# Substitutions in a minibinder against a viral CMP/dCMP-type deaminase domain

The binder covers a largely nonpolar surface formed by a strand of the target, the helix beside it and the loop that follows the strand. The target is a CMP/dCMP-type deaminase domain-containing protein from a viral metagenome, and the starting design, a 76-residue minibinder, meets it through its third helix.

Target sequence: MIFYFKIKIYIKLNMCYIKTRRQAESQNQEDEIEINKKHQLFLDIAAETAKFSTMQQKHGAVVVHKNKVIACGFNYTTHFLNDNNSIHAEVAAITQVLKNKNILNECDIYVVRIAPQRFNNCLKMSKPCDKCTRFIKKYNIRKTYYSTNYEYDYNYLNI

Starting binder sequence: DAIEELEDMMMKMAKELAKDLKKKGKGDKGEVIQKVGAEAKRALKEFAKRGDDEDVKKFMKAVQRIIVVIAKIIAQ

Here is the predicted structure of the unmutated complex.
Amino acid sequence: MIFYFKIKIYIKLNMCYIKTRRQAESQNQEDEIEINKKHQLFLDIAAETAKFSTMQQKHGAVVVHKNKVIACGFNYTTHFLNDNNSIHAEVAAITQVLKNKNILNECDIYVVRIAPQRFNNCLKMSKPCDKCTRFIKKYNIRKTYYSTNYEYDYNYLNI
Amino acid sequence: DAIEELEDMMMKMAKELAKDLKKKGKGDKGEVIQKVGAEAKRALKEFAKRGDDEDVKKFMKAVQRIIVVIAKIIAQ
């Protein structure tokens, strides 16, 4: 049930509650719920990873192979007072896998942005920038999922 | 400093995840995560005594590797 965003999902849930209450669940509907739980798990891990960023725009990225987390990255700078030399979360995560780059075309990447702790680390839209998108495409990563401004929600890159 | 903050965040992350796992009846995974967090904090203090850009890079890579260990436990 990812058809609606948070606000529309609450309204839709009251209507769709009758559908699921009829116990007319199909195997496809159960599979969609399980897939969304897996996506949400990896997005949650990316959000926790993002908390380790010392930068104002906190990003986390998780590389997943066959439902296993194989890399986690967050953005940082090698000079704590100079953002111009930042390493992006997507690059930090993918470069951990480059020794075995042949598996990257079977991998998904999950990207999250969060606000700083003083704003309760709330979710922010995290569409990868053009440079990171080219990096992802260069290694033929299978799927890229990224956070929106809403919990229990995500978007994906069409590349 | 920023490095000590990251050490404390590692411990806090491990404790919060262990609490959540206990609520879900997975307390044994939570105990492993707390042990990993405590051992990681001790190891990261040795990196924090170094100060140049390559040491910062090595430190951040070490933090990310520890997060992967924790994430694998969560995702089992």
């Amino acid at each position: 049930m990812i058809f609606y965003f948070k606000i529309k999902i609450y309204i839709k849930l009251n209507m769709c509650y009758i559908k699921t209450r009829r116990q007319a669940e199909s195997q496809n509907q159960e599979d969609e719920i399980e897939i969304n739980k897996k996506h949400q798990l990896f997005l949650d891990i990316a959000a926790e990873t993002a908390k380790f960023s010392t930068m104002q725009q906190k990003h986390g990225a998780v590389v997943v192979h066959k439902n296993k987390v194989i890399a986690c990255g967050f953005n940082y700078t090698t000079h704590f007072l100079n953002d111009n030399n930042s390493i992006h979360a997507e690059v930090a995560a993918i470069t951990q896998v480059l020794k075995n780059k042949n598996i990257l075309n079977e991998c998904d990447i999950y990207v999250v942005r969060i606000a700083p702790q003083r704003f309760n680390n709330c979710l922010k839209m995290s569409k990868p920038c053009d440079k990171c998108t080219r990096f992802i495409k260069k290694y033929n990563i299978r799927k890229t999922y990224y956070s929106t401004n809403y919990e229990y929600d995500y978007n994906y890159l069409n590349i | 400093d920023a490095i000590e903050e990251l050490e404390d965040m590692m411990m806090k992350m491990a404790k919060e995840l262990a609490k959540d796992l206990k609520k879900k009846g997975k307390g044994d995974k939570g105990e492993v995560i707390q042990k990993v967090g405590a051992e990681a904090k001790r190891a990261l203090k040795e990196f924090a005594k170094r100060g140049d850009d390559e040491d910062v890079k090595k430190f951040m890579k070490a933090v990310q590797r520890i997060i992967v260990v924790i994430a694998k436990i969560i995702a089992q």

All structures and effects described here come from computation, and none from experiment. Each step alters the running best and is compared with it.

Step 1. The expectation is that M60K greatly weakens binding. Binder Met60, in helix 3, lies against target Phe74 and Tyr76, whereas the lysine variant cannot be placed reliably. A charge probably suits this aromatic patch poorly. Met60 stays.

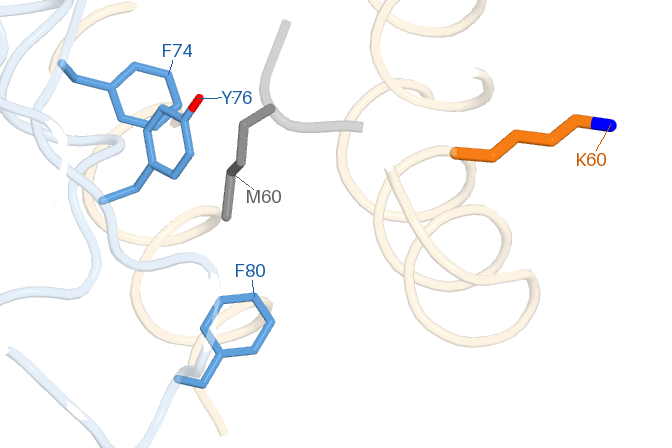
M60K near target Phe74, Tyr76 and Phe80, with the old side chain gray, the new one orange and target residues blue. In every panel, a dashed line is a polar contact in that particular model; a bond that most other predictions lack is treated as absent in the text.

Step 2. Should the binder carry M10L, its predicted affinity holds about steady. Neither side chain at this helix 1 position keeps contact with the target, and both are similarly hydrophobic. The change is not kept.

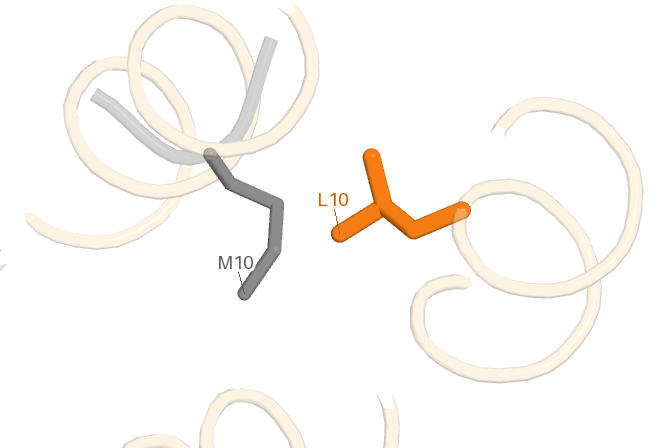
M10L, with no target residue close enough to draw.

Step 3. With K12M and K57R, the binder is predicted to bind much like the running best. Position 12, in helix 1, stays off the interface. In helix 3, Lys57 grazes target Tyr76 and Ile87, and Arg57 grazes Tyr76 and Thr78, preserving both the charge and the marginal role. Neither change is kept.

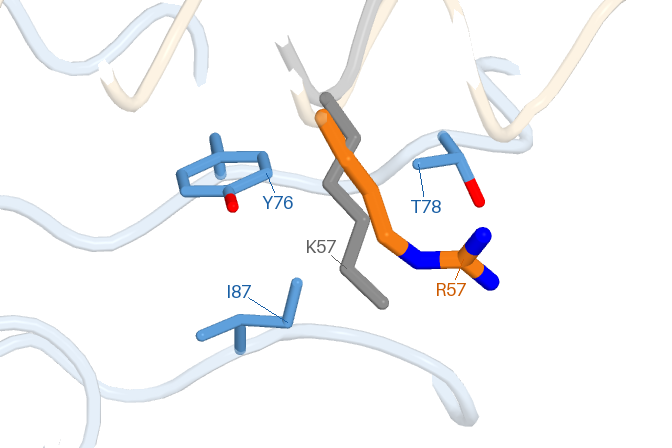
K57R with target Tyr76, Thr78 and Ile87.

Step 4. After L6D and M13W, the binder shows a predicted loss in affinity. Neither helix 1 position has a lasting target contact before or after, so contacts do not explain the result, and the two effects cannot be separated. Both changes are dropped.

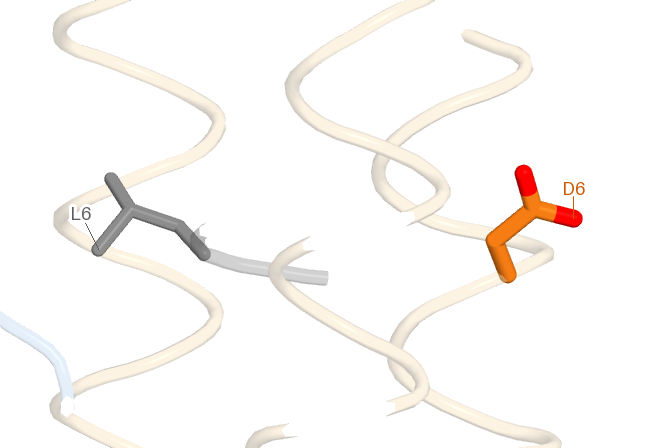
L6D, with no target residue within drawing range.

Step 5. Assuming the binder acquires V63Q, the modelled complex is far less stable. Val63, in helix 3, rests against target Phe52 and Phe74, and with glutamine no dependable pose emerges. A longer, polar side chain likely fits badly against these rings. Val63 stays.

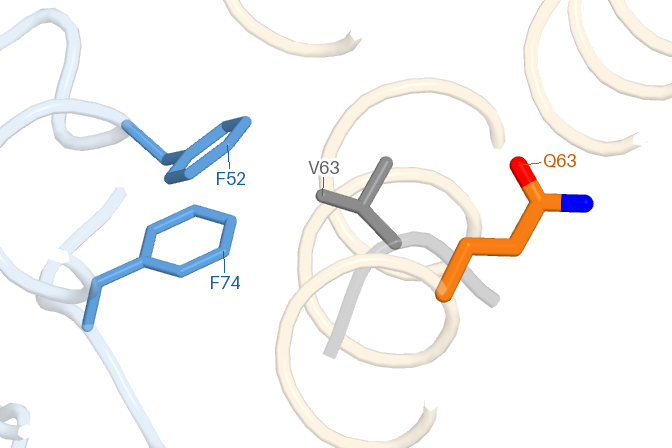
V63Q with target Phe52 and Phe74.

Step 6. The predicted binding outcome for I66F is a gain. Ile66, in helix 3, has no persistent contact, while Phe66 reaches target Phe52. Binder Met13 and Ile70 also pick up target Phe3, and binder Leu17 meets Tyr4, although binder Lys72 leaves Val69. The aromatic pairing, the broader interface or both may be responsible. I66F is carried forward.

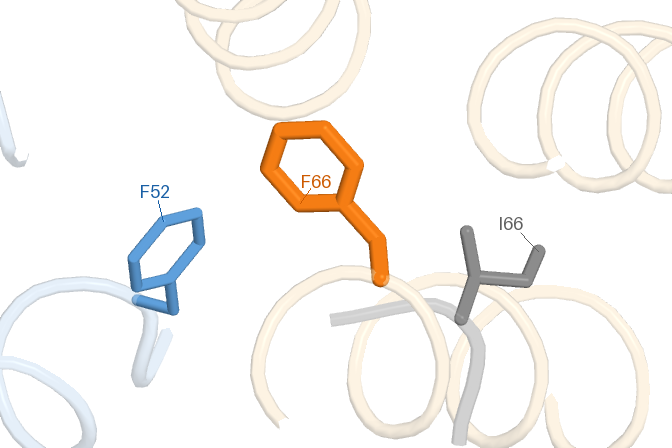
I66F with target Phe52.

Step 7. A75Q is expected to strengthen binding. Ala75, at the end of helix 3, makes no steady contact, but Gln75 hydrogen-bonds to the backbone of target Asn67 and Val69. Its length and amide group appear to secure the helix end where the target strand begins. A75Q joins the running best.

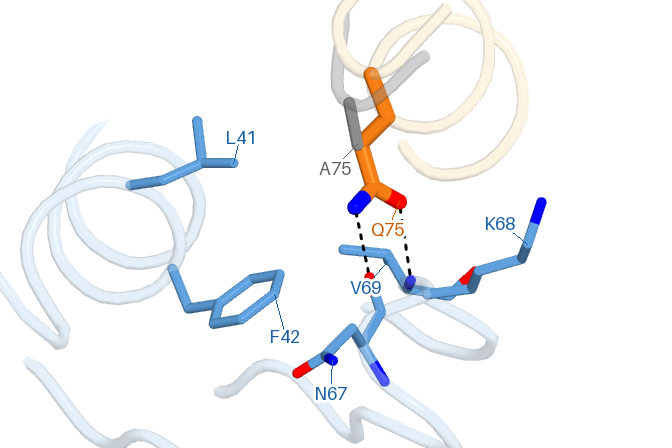
A75Q with target Leu41, Phe42, Asn67, Lys68 and Val69.

Step 8. Should the binder carry I67L, its computed affinity stays about level. Both isomers sit in helix 3 against target Thr49, Phe52, Cys72 and Phe74, suggesting that this site accepts either branching pattern. Ile67 is retained.

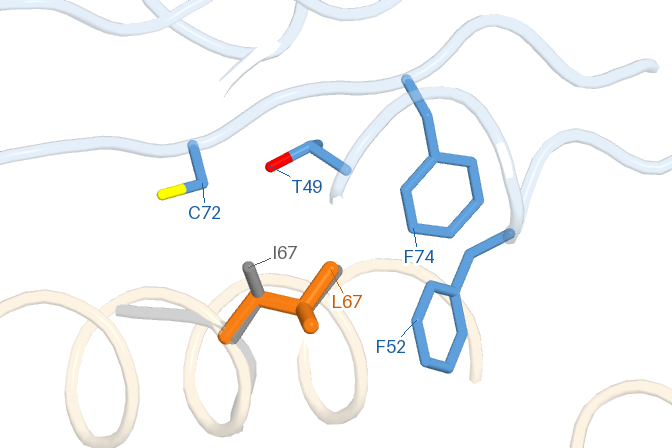
I67L with target Thr49, Phe52, Cys72 and Phe74.

Step 9. With D8R and D53N, the binder is predicted to hold the target more tightly. Position 8, in helix 1, remains off the interface, and Asn53, in helix 3, touches target Thr78 as Asp53 does. These contacts offer no explanation. Removing two negative charges and adding a positive one may help, but neither change can be credited alone. Both are carried forward.

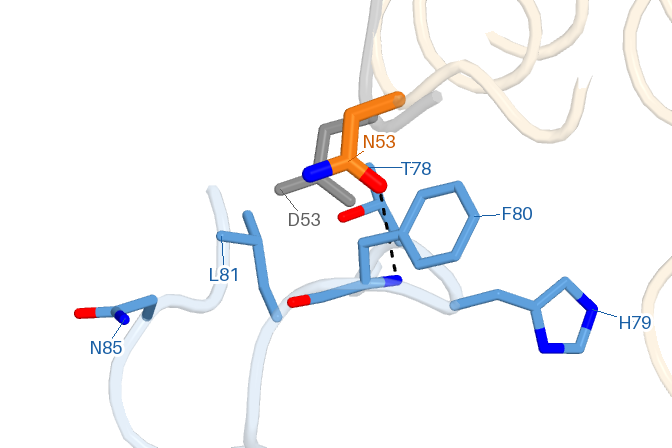
D53N with target Thr78, His79, Phe80, Leu81 and Asn85.

Step 10. After G37R, the binder shows a large loss in predicted affinity. Gly37, in helix 2, has no stable contact. Arg37 forms a salt bridge with target Glu48 and lies against Lys51 and Phe52, close to the lysine's like charge. The pose shifts: binder Ala40 meets target Phe52, and binder Lys41 hydrogen-bonds to the Lys51 backbone while nearing target Lys58, another positive charge. Helix 1 loses contacts it has in the running best, from Ala2 to target Thr54 and from Leu6 and Met9 to Phe52. Repulsion and lost packing plausibly outweigh the salt bridge. Gly37 stays.

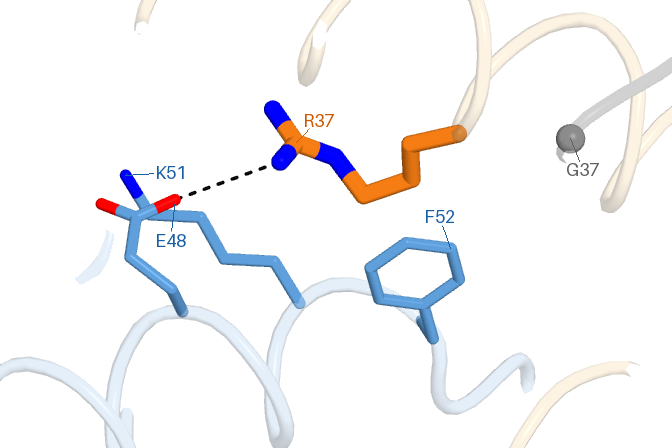
G37R with target Glu48, Lys51 and Phe52.

Step 11. Assuming the binder acquires K41R and M60K, the complex is predicted to be much less stable. Lys41, in helix 2, has no regular partner, Met60 covers target Phe74 and Tyr76, and the variant has no reliable pose. Step 1 suggests that M60K is sufficient cause, leaving the effect of K41R unknown. Both are discarded.

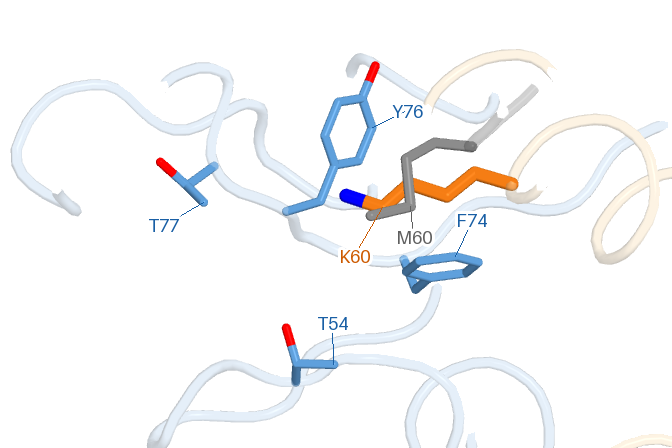
M60K with target Thr54, Phe74, Tyr76 and Thr77.

Step 12. The computed binding outcome for I73P is a large loss. Neither residue holds a target contact, but proline lacks the backbone amide hydrogen that a helix uses and may distort the end of helix 3. The binder shifts, losing the contacts of Ala2, Leu6 and Met9. Its Val36 and Leu44 now meet target Phe52 and Thr54, respectively, and its Lys41 approaches target Lys58. Ile73 stays.

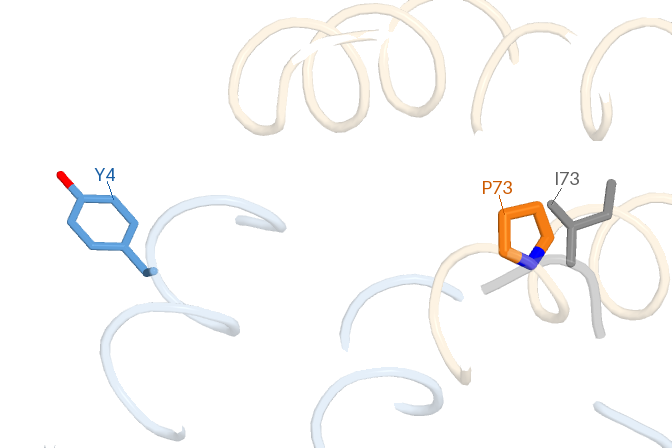
I73P with target Tyr4.

Step 13. The expectation is that Q64Y sharply weakens binding. Gln64, in helix 3, lies along target Cys72, Gly73 and Phe74 and hydrogen-bonds to the Phe74 backbone. The tyrosine variant finds no convincing placement, probably because a bulky ring cannot reproduce that close, polar fit. The change is rejected.

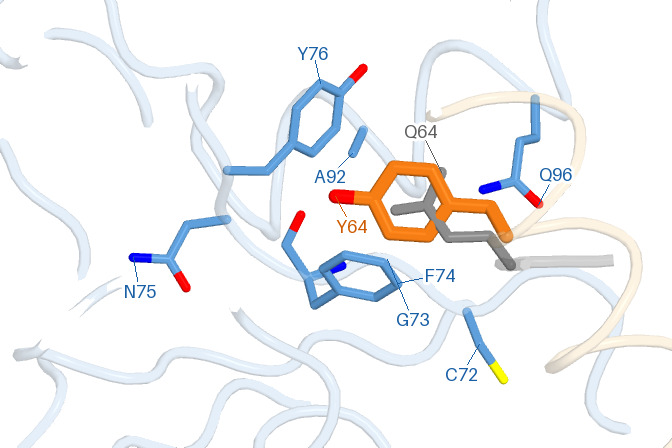
Q64Y with target Cys72, Gly73, Phe74 and their neighbours.

Step 14. Should the binder carry F47E, its predicted affinity falls steeply. Phe47, in helix 2, touches target Phe80, a contact that glutamate does not sustain. As the pose moves, binder Val56 gains target Tyr76, but binder Ala2 and Asn53 lose Thr54 and Thr78, respectively. The aromatic pair may help hold the binder against this loop. Phe47 stays.

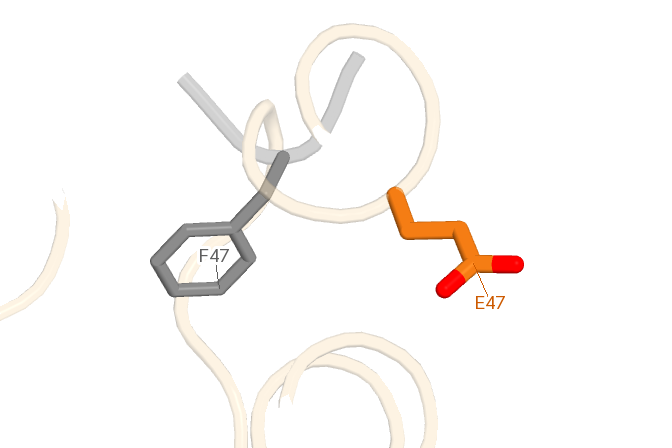
F47E, with no target residue near enough to show.

Step 15. With A2F, the binder is predicted to bind more loosely. Both side chains, at the start of helix 1, touch target Thr54, so the contacts leave the loss unexplained. Crowding by the larger ring is one possibility. Ala2 is retained.

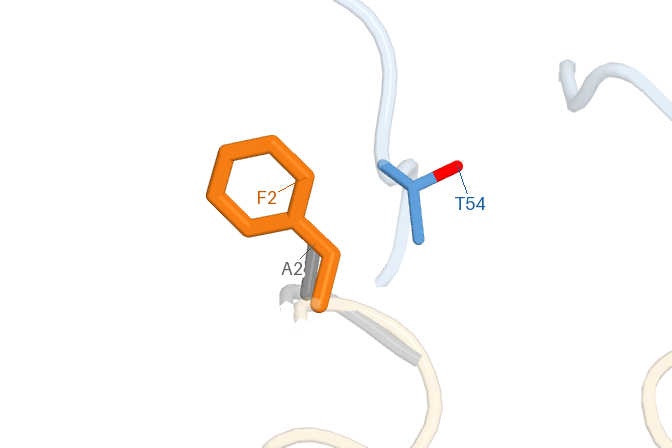
A2F with target Thr54.

Step 16. After L6A, the binder shows a large drop in modelled affinity. Leu6, in helix 1, sits against target Phe52, which alanine scarcely reaches, while binder Met9 gains a contact with target Lys51. Reduced cover of Phe52 is a likely cause, although step 4, where position 6 has no steady contact, leaves open a role in the binder's own fold. Leu6 stays.

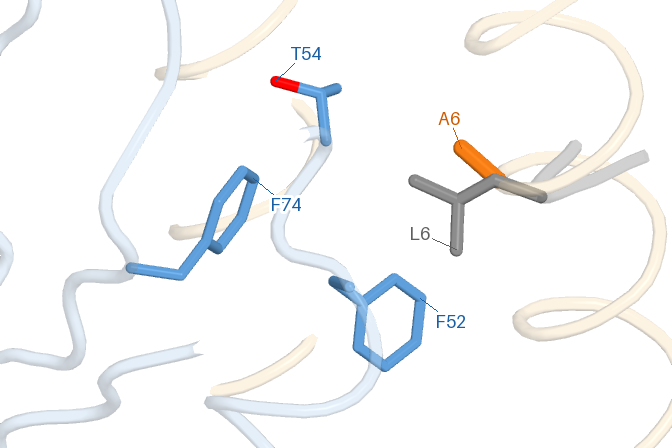
L6A with target Phe52, Thr54 and Phe74.

The best design overall is that of step 9, which carries D8R, D53N, I66F and A75Q. It is predicted to bind far better than the start, and its interface is modelled with confidence.

Final binder sequence: DAIEELERMMMKMAKELAKDLKKKGKGDKGEVIQKVGAEAKRALKEFAKRGDNEDVKKFMKAVQRFIVVIAKIIQQ

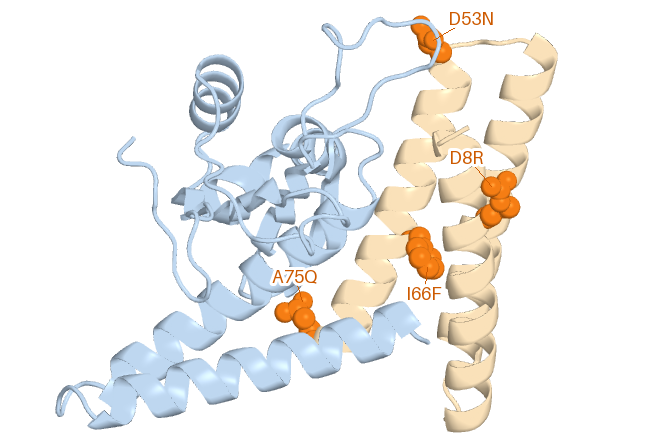
The final complex, with the target pale blue, the binder pale orange and side chains that differ from the start as orange spheres.

The predictions favor nonpolar cover of target Phe52, Phe74 and their surroundings. Helix 3 supplies Met60, Val63, isoleucine or leucine at 67, Val68 and Ala71, while helix 1 adds Leu6, Met9 and Met13 around Phe52. Phenylalanine is favored at binder position 66, although its Phe52 contact does not persist in the final model. Along the target strand, the predictions favor glutamines at binder positions 64 and 75 for hydrogen bonds to the backbone. At the loops, they favor aromatic Phe47 against target Phe80 and small Ala2 against target Thr54. Binder Arg8 and Asn53 are supported only as a pair.

The changes predicted to be worth avoiding are charged or polar residues against the target's aromatic rings, bulky rings at binder positions 2 and 64, a shortened side chain at 6, proline in helix 3, and arginine at 37 beside target Lys51.